Nanobody mutations against a putative pre-16S rRNA nuclease

The target is a putative pre-16S rRNA nuclease from a Planctomycetota bacterium.

Target sequence: MGKLLGLDHGDKRFGIALSDAGKVIATPRRVVEGVAALWDAIGALVEEEDIEAIVLGLPLNMDGSEGPRARKVIEFSRELEKRTGLQVYFWDERLSSFEAESALSEAGVHGHKRKSKVDMVAAQIILQGYLNDLNEEPPVTQG

Starting nanobody, numbered sequentially along the chain: EVQLVESGGGVVQPGGSLRLSCVASRIGYRLKYVAWYRQTPGNQRDWLATILDSGSTVYADSVKGRFTVSRDNAKNTVYLQMNSLRPEDTALYYCRDDYYGYWGQGTLVTVSS

Structure prediction before any mutation:
């Protein structure tokens, strides 16, 4: 059984996080600049870390409507499936982004530090949110 | 043990319409994010459209304006309405739960000359 890879799709930067094999804890792994570097990084992780699937943040508007960015991310997810052969699952970033902003505010991180920290933690928060939900609604029952 | 089940496939003439349905086999499993794909022999599955639990939709350019995805949450069912069908739409059509990655077995659509 493999790990899950969490992915935060930015315009220029991509955040990467990994789960443990038990799919309980998400740990940040990398921030990568540029799509070519992203393909290289994901390719290496798939070979080295026994990745089973990818969890991709979905940047919806707060009312749940899709914007141009959500459409781009959904289209990107299909390229990602083609290139990696892995299934891509979505996680609604509205809750994850809210949690990231709230956690950084509680920790006293503001200004330019805040922007950098949000970029660094977003993939972890996306993946952790998915893992928390997964563990409440198990997808497979073993008899 | 969770499997999605597609239905509504069949043979239709060019320009015709079909409506496909997607349900989950497991009692109590709610569909959240559902995508439709299609596949021809020897090729990877092609994404067509996605519907979110909110009802928001995104379509591939190849089917925009011809295909409409919708959902009925009371029936826990997702639909793909296909209009103005063309011979190149002939394929095995799948739904997938983009949340946990469950697939169906597919339903065949043939657009005959």
């Amino acid at each position: 059984m493999g790990k899950l890879l969490g992915l935060d799709h930015g315009d220029k930067r991509f955040g990467i996080a990994l789960s443990d094999a038990g799919k309980v804890i998400a740990t940040p792994r990398r921030v990568v600049e540029g799509v070519a570097a992203l393909w290289d990084a994901i390719g290496a992780l798939v070979e080295e870390e026994d990745i089973e699937a990818i969890v991709l943040g979905l940047p919806l508007n707060m009312d749940g409507s899709e914007g141009p960015r959500a459409r781009k991310v959904i289209e990107f997810s299909r390229e990602l499936e083609k290139r990696t052969g892995l299934q891509v699952y979505f996680w609604d970033e509205r809750l994850s982004s809210f949690e990231a902003e709230s956690a950084l505010s509680e920790a006293g991180v503001h200004g330019h530090k805040r922007k950098s920290k949000v970029d660094m933690v977003a993939a972890q928060i996306i993946l952790q949110g998915y893992l928390n939900d997964l563990n409440e609604e198990p997808p497979v029952t073993q008899g | 043990e969770v499997q999605l089940v597609e239905s509504g496939g069949g043979v239709v003439q060019p320009g015709g319409s079909l409506r496909l349905s997607c349900v989950a086999s497991r009692i109590g499993y709610r569909l959240k994010y559902v995508a439709w794909y299609r596949q021809t022999p020897g090729n990877q599955r092609d994404w067509l459209a996605t519907i979110l639990d909110s009802g928001s939709t995104v379509y591939a350019d190849s089917v925009k304006g011809r295909f409409t995805v919708s959902r009925d949450n009371a029936k826990n069912t997702v639909y793909l309405q296909m209009n103005s069908l063309r011979p190149e739409d002939t394929a095995l059509y799948y739904c997938r739960d983009d949340y946990y990655g469950y697939w169906g077995q597919g339903t065949l659509v043939t657009v005959s000359s």

All structures and outcomes here come from a prediction model rather than from measurement, and real binding may differ.

Q: How does the starting nanobody respond to K32N in CDR1 and T57Y in CDR2?

A: The mutant is predicted to bind worse. K32 has no lasting target contact, and T57 only grazes target R71. The model cannot place the mutant with confidence, and those sparse contacts do not explain why. The starting sequence remains the working design.

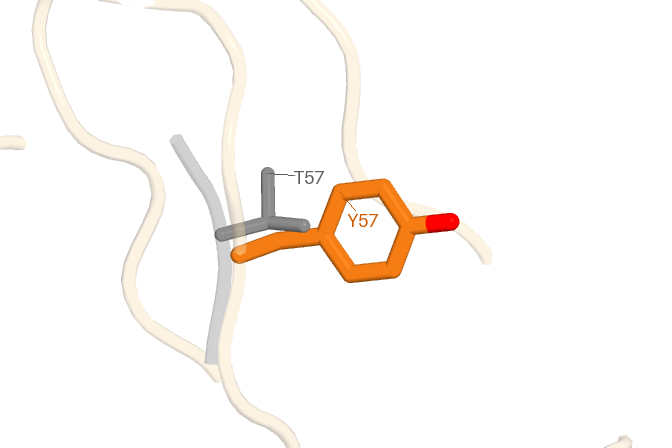
T57Y, with the old side chain gray and the new one orange; target residues are blue in the close-ups, but none is near enough to appear here. Only one of the repeated predictions is pictured each time, with dashes for its possible hydrogen bonds; the text goes by what most predictions agree on, which may be fewer bonds.

Q: What does Y29R do in CDR1?

A: Computed binding is essentially unchanged. Y29 makes no steady contact, whereas the positively charged arginine forms a salt bridge with target D133. Meanwhile, framework W103 loses its hydrogen bond and packing with target Q87, which may cancel the gain. The mutation is not kept.

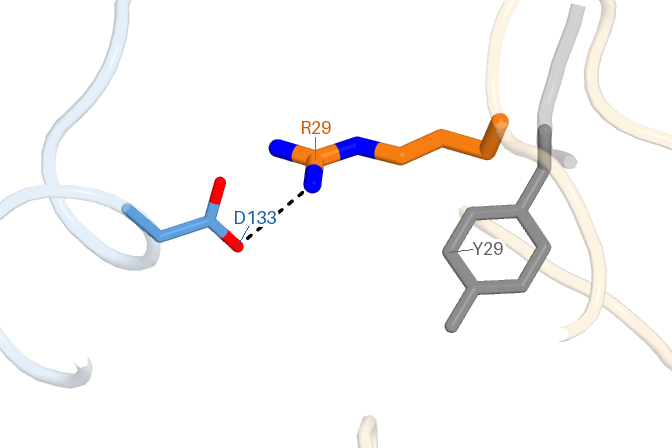
Y29R with target D133.

Q: What happens with T50K in CDR2 plus R96T and D98W in CDR3?

A: This mutant is strongly disfavored by the calculation and is dropped. In the working design, T50 hydrogen-bonds to target R78. R96, despite lying near that like charge, forms a salt bridge with target E81 and hydrogen bonds to Q87 and the V88 backbone. D98 pairs with target R78 and lies against F90, backbone bonded to backbone. The mutant has no reliable pose. Removing two salt bridges while putting a lysine near an arginine is a plausible cause.

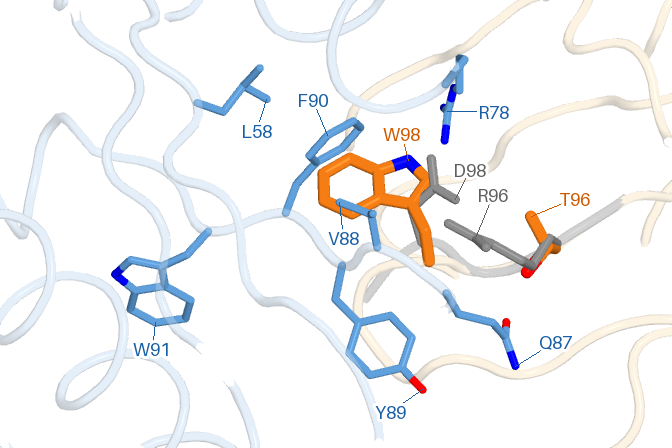
D98W and R96T laid onto the earlier pose, with target R78, Q87, V88 and F90 among the residues drawn.

Q: Do T50V and Y59F, both in CDR2, make a difference?

A: The modelled interface is about as good as before. Valine is close to threonine in size but lacks its hydroxyl, so position 50 trades a hydrogen bond to target R78 for nonpolar packing on I74. Position 59 has no steady contact either way. The hydrogen bond appears replaceable, and the working design stays as it is.

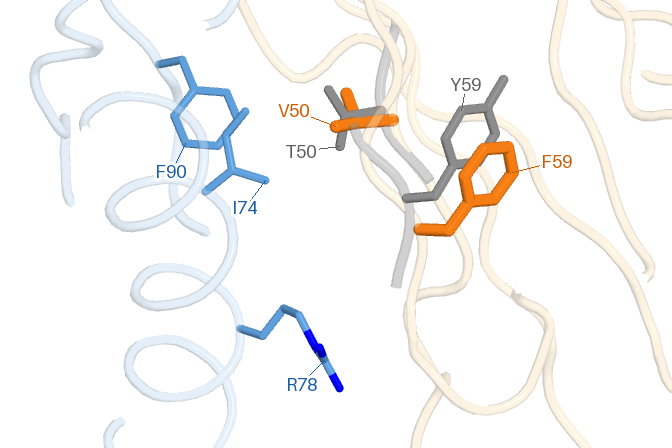
T50V and Y59F with target I74, R78 and F90.

Q: What is the effect of S56K in CDR2?

A: Computed binding goes down sharply, and the mutation is discarded. S56 rests against E66 in a target loop. A lysine might seem a natural partner for that glutamate, yet the model finds no convincing pose. The likely reason is that a long side chain does not fit so close to the loop.

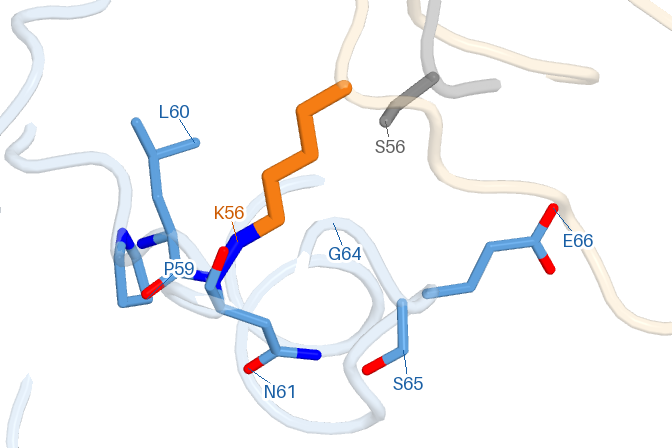
S56K with target L60, G64, E66 and their neighbors.

Q: What if Y29R is combined with Y100H in CDR3?

A: The pair is predicted to bind better and becomes the working design. Y100 had hydrogen-bonded to target D133. Now the nanobody shifts, and target E137 takes both a hydrogen bond from H100 and a salt bridge from R29. Binder Y33 gains packing on target W91 and a hydrogen bond to the D92 backbone, and binder V2 meets target V140. Binder Y37 loses its bond to target E81, while binder W47 and T50 leave target R78. Since Y29R alone changes little, the histidine seems to make the difference, at least with R29 present.

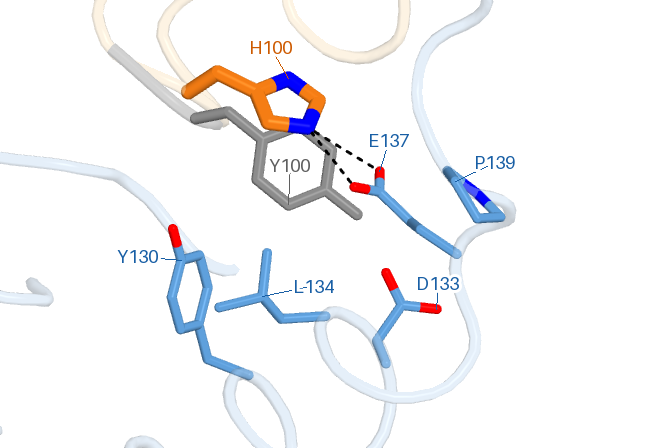
Y100H with target Y130, D133, L134, E137 and P139.

Q: How do R26L and Y33F in CDR1 fare with S54G in CDR2?

A: The modelled interface deteriorates, so none is kept. Position 26 only skims the target's tail with either residue, and glycine gives up the faint contact of S54 with target R94. F33 still packs on target F90 and reaches L58, but loses W91 and, lacking a hydroxyl, the bond to the D92 backbone. Binder Y99 also loses its bond to the target L134 backbone. These lost hydrogen bonds may contribute, but no single mutation can be blamed.

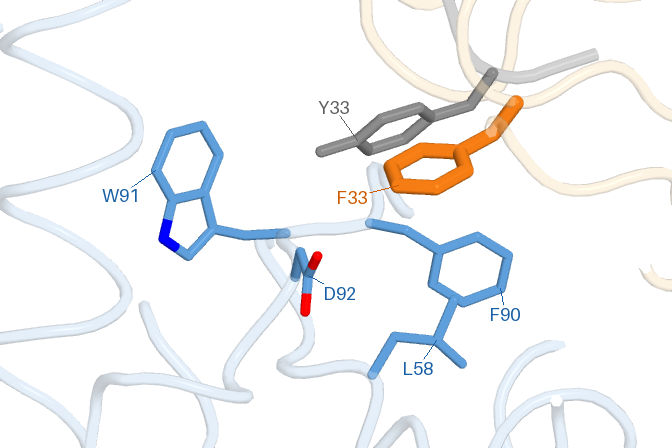
Y33F with target L58, F90, W91 and D92.

Q: What comes of R29H, Y59N and H100F, one in each CDR?

A: The mutant is predicted to bind more weakly and is set aside. Both R29 and H100 had engaged target E137. H29 has no stable partner, while F100 packs on target L134 and bonds through its backbone to Y89. N59 loses the backbone hydrogen bond that Y59 made to target E66. The new nonpolar contact apparently does not repay the polar ones lost.

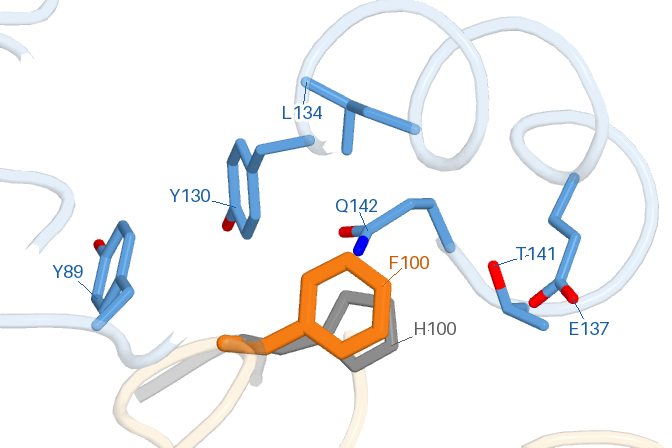
H100F with target Y89, Y130, L134 and E137 among the residues drawn.

Q: Where do Y33V in CDR1 and L52W and V58K in CDR2 lead?

A: The calculation disfavors them heavily, and the working design stands. Y33 had covered target F90 and W91, L52 had packed on target L58, L60 and D92, and binder V58 on target E66, A70, R71 and I74. No dependable pose emerges for the mutant. A bulky tryptophan and a charged lysine probably suit this largely nonpolar patch poorly.

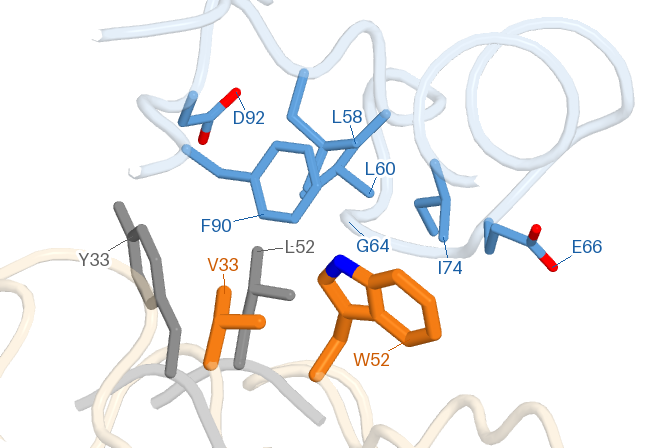
L52W and Y33V with target L58, L60, F90, D92 and nearby residues.

Q: How does CDR3 take D98E and Y99K?

A: Computed binding goes down, and the pair is left behind. E98 keeps the same contacts with target F90 as D98. Y99 had packed on target W91, Y130 and E137 and hydrogen-bonded to D133 and the L134 backbone. K99 stays on Y130 and forms salt bridges with D133 and E137, but loses W91 and L134. Added charge pairs do not guarantee a gain, perhaps because exposed ones compete with water.

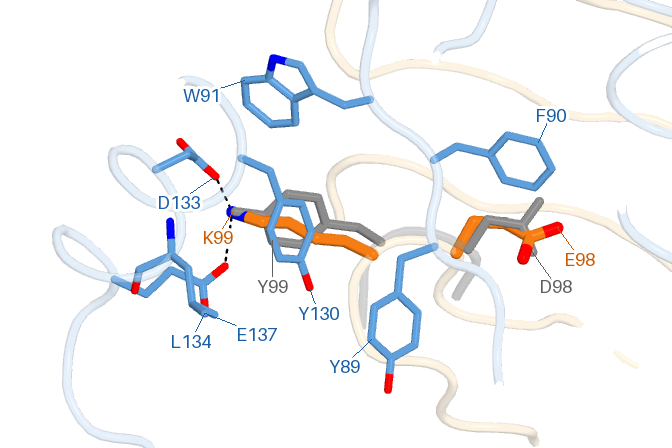
Y99K and D98E with target F90, W91, Y130, D133 and E137 among the residues drawn.

Q: What about S56A in CDR2?

A: This mutant is favored by the calculation and becomes the working design. In the current pose, S56 hydrogen-bonds to the backbone of target G64, and alanine simply packs against that glycine. Taken with S56K, this suggests that small size matters more here than a hydroxyl.

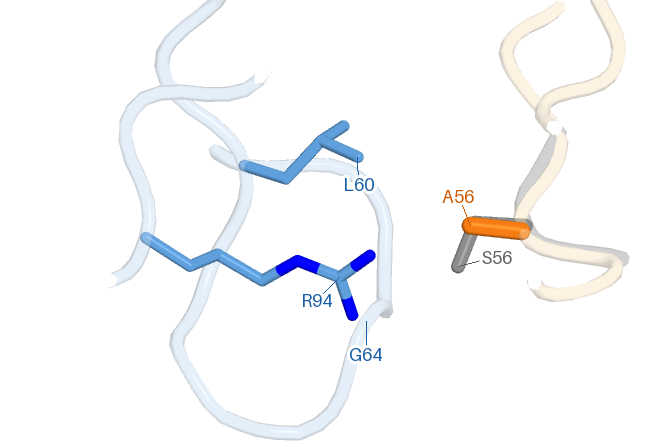
S56A with target L60, G64 and R94.

Q: What follows from S54R in CDR2 with R96K and D98Q in CDR3?

A: The mutant is predicted to bind much more weakly and is not carried forward. The pose moves, and R54 reaches target E66, where S54 had only brushed R94. K96 keeps the hydrogen bond to target Q87 but loses E81 and the V88 backbone. Q98 picks up that backbone and still holds target F90. Lysine preserves the charge, but probably cannot bridge several partners as arginine's broad tip does.

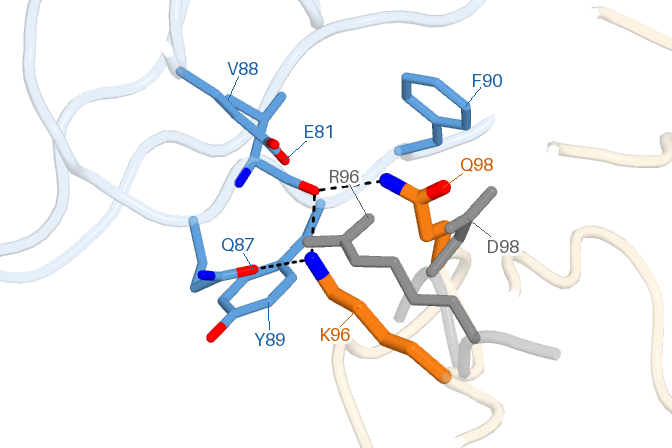
R96K and D98Q with target E81, Q87, V88, Y89 and F90.

Q: How do L52F, V58T and Y59L act together in CDR2?

A: The modelled interface deteriorates badly, so they are dropped. L52 and V58 of the binder had packed around target L58, L60, A70 and I74, with Y59 only lightly touching E66 and R71. The mutant's placement is uncertain. Again an aromatic ring at 52 and a more polar residue at 58 come together, so either may be responsible.

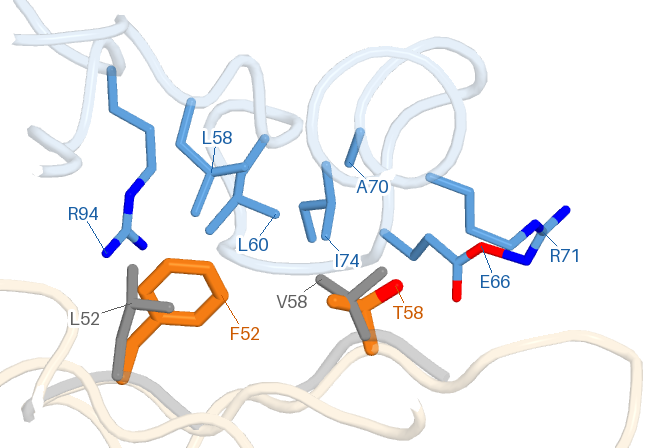
V58T and L52F laid onto the earlier pose, with target L58, L60, A70 and I74 among the residues drawn.

Q: What do R29N in CDR1 and R96F in CDR3 do?

A: Computed binding falls steeply, and the working design is retained. R29 had paired with target E137, and R96 with E81, Q87 and the V88 backbone. The model cannot settle on a pose. Neither replacement can form a salt bridge, and a phenylalanine side chain offers no hydrogen bonds, which likely explains the decline.

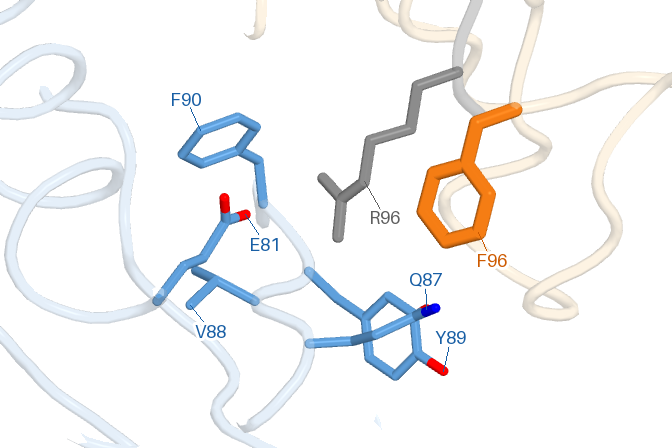
R96F with target E81, Q87, V88, Y89 and F90.

Q: What is the result of Y33Q in CDR1, D53S in CDR2 and Y99L in CDR3?

A: The mutant is predicted to bind much more tightly, and all three mutations are kept. Q33 replaces tyrosine's packing on target F90 and W91 with a hydrogen bond to the F90 backbone. D53 had no steady contact, but S53 packs on target W91 and hydrogen-bonds to D133, an acid that aspartate would tend to repel. L99 gives up W91 and tyrosine's side-chain hydrogen bonds, yet packs on target Y130, D133 and L134. Binder K32 now reaches target D133, binder Y37 regains target E81, and binder W47 meets target F90, while binder L52 leaves target L58 and L60. Smaller side chains may let the surfaces fit better, though the credit cannot be divided.

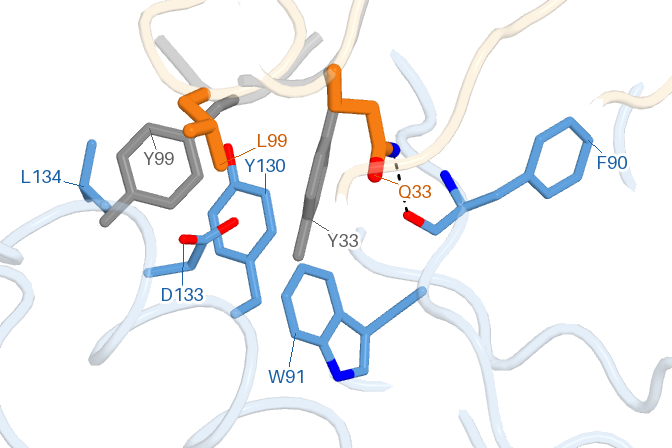
Y99L and Y33Q, with the old binder laid onto the new pose, beside target F90, W91, Y130, D133 and L134.

That mutant is the best design overall, carrying Y29R, Y33Q, D53S, S56A, Y99L and Y100H. Its interface is modelled with confidence, and it is predicted to bind far better than the starting nanobody.

Final sequence: EVQLVESGGGVVQPGGSLRLSCVASRIGRRLKQVAWYRQTPGNQRDWLATILSSGATVYADSVKGRFTVSRDNAKNTVYLQMNSLRPEDTALYYCRDDLHGYWGQGTLVTVSS

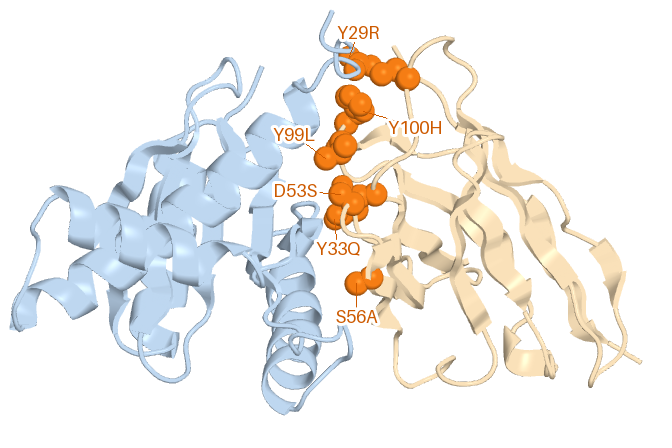
The final complex, with the target pale blue, the binder pale orange and the side chains that differ from the start as orange spheres.

The predictions favor a binder that covers the target's strand around F90 with nonpolar side chains: W47, L52 and V58, with W47 and V58 also reaching target I74. Polar groups secure the edges. Binder R96 links target E81, Q87 and the V88 backbone, supported by Y37 and W103, while binder Q33 bonds to the target F90 backbone. Around target Y130, D133, L134 and E136, the favored set is leucine at 99 and histidine at 100 for packing, a small neutral hydrogen-bonding residue at 53, and lysine at 32 for salt bridges. Position 56 does best with a small residue such as alanine.

The calculation disfavors lysine at 56. It also disfavors every mutant that replaces R96 or D98, puts an aromatic ring at 52, or makes 58 polar or charged, although those changes are only seen alongside others. A new salt bridge is not enough in itself to raise predicted binding.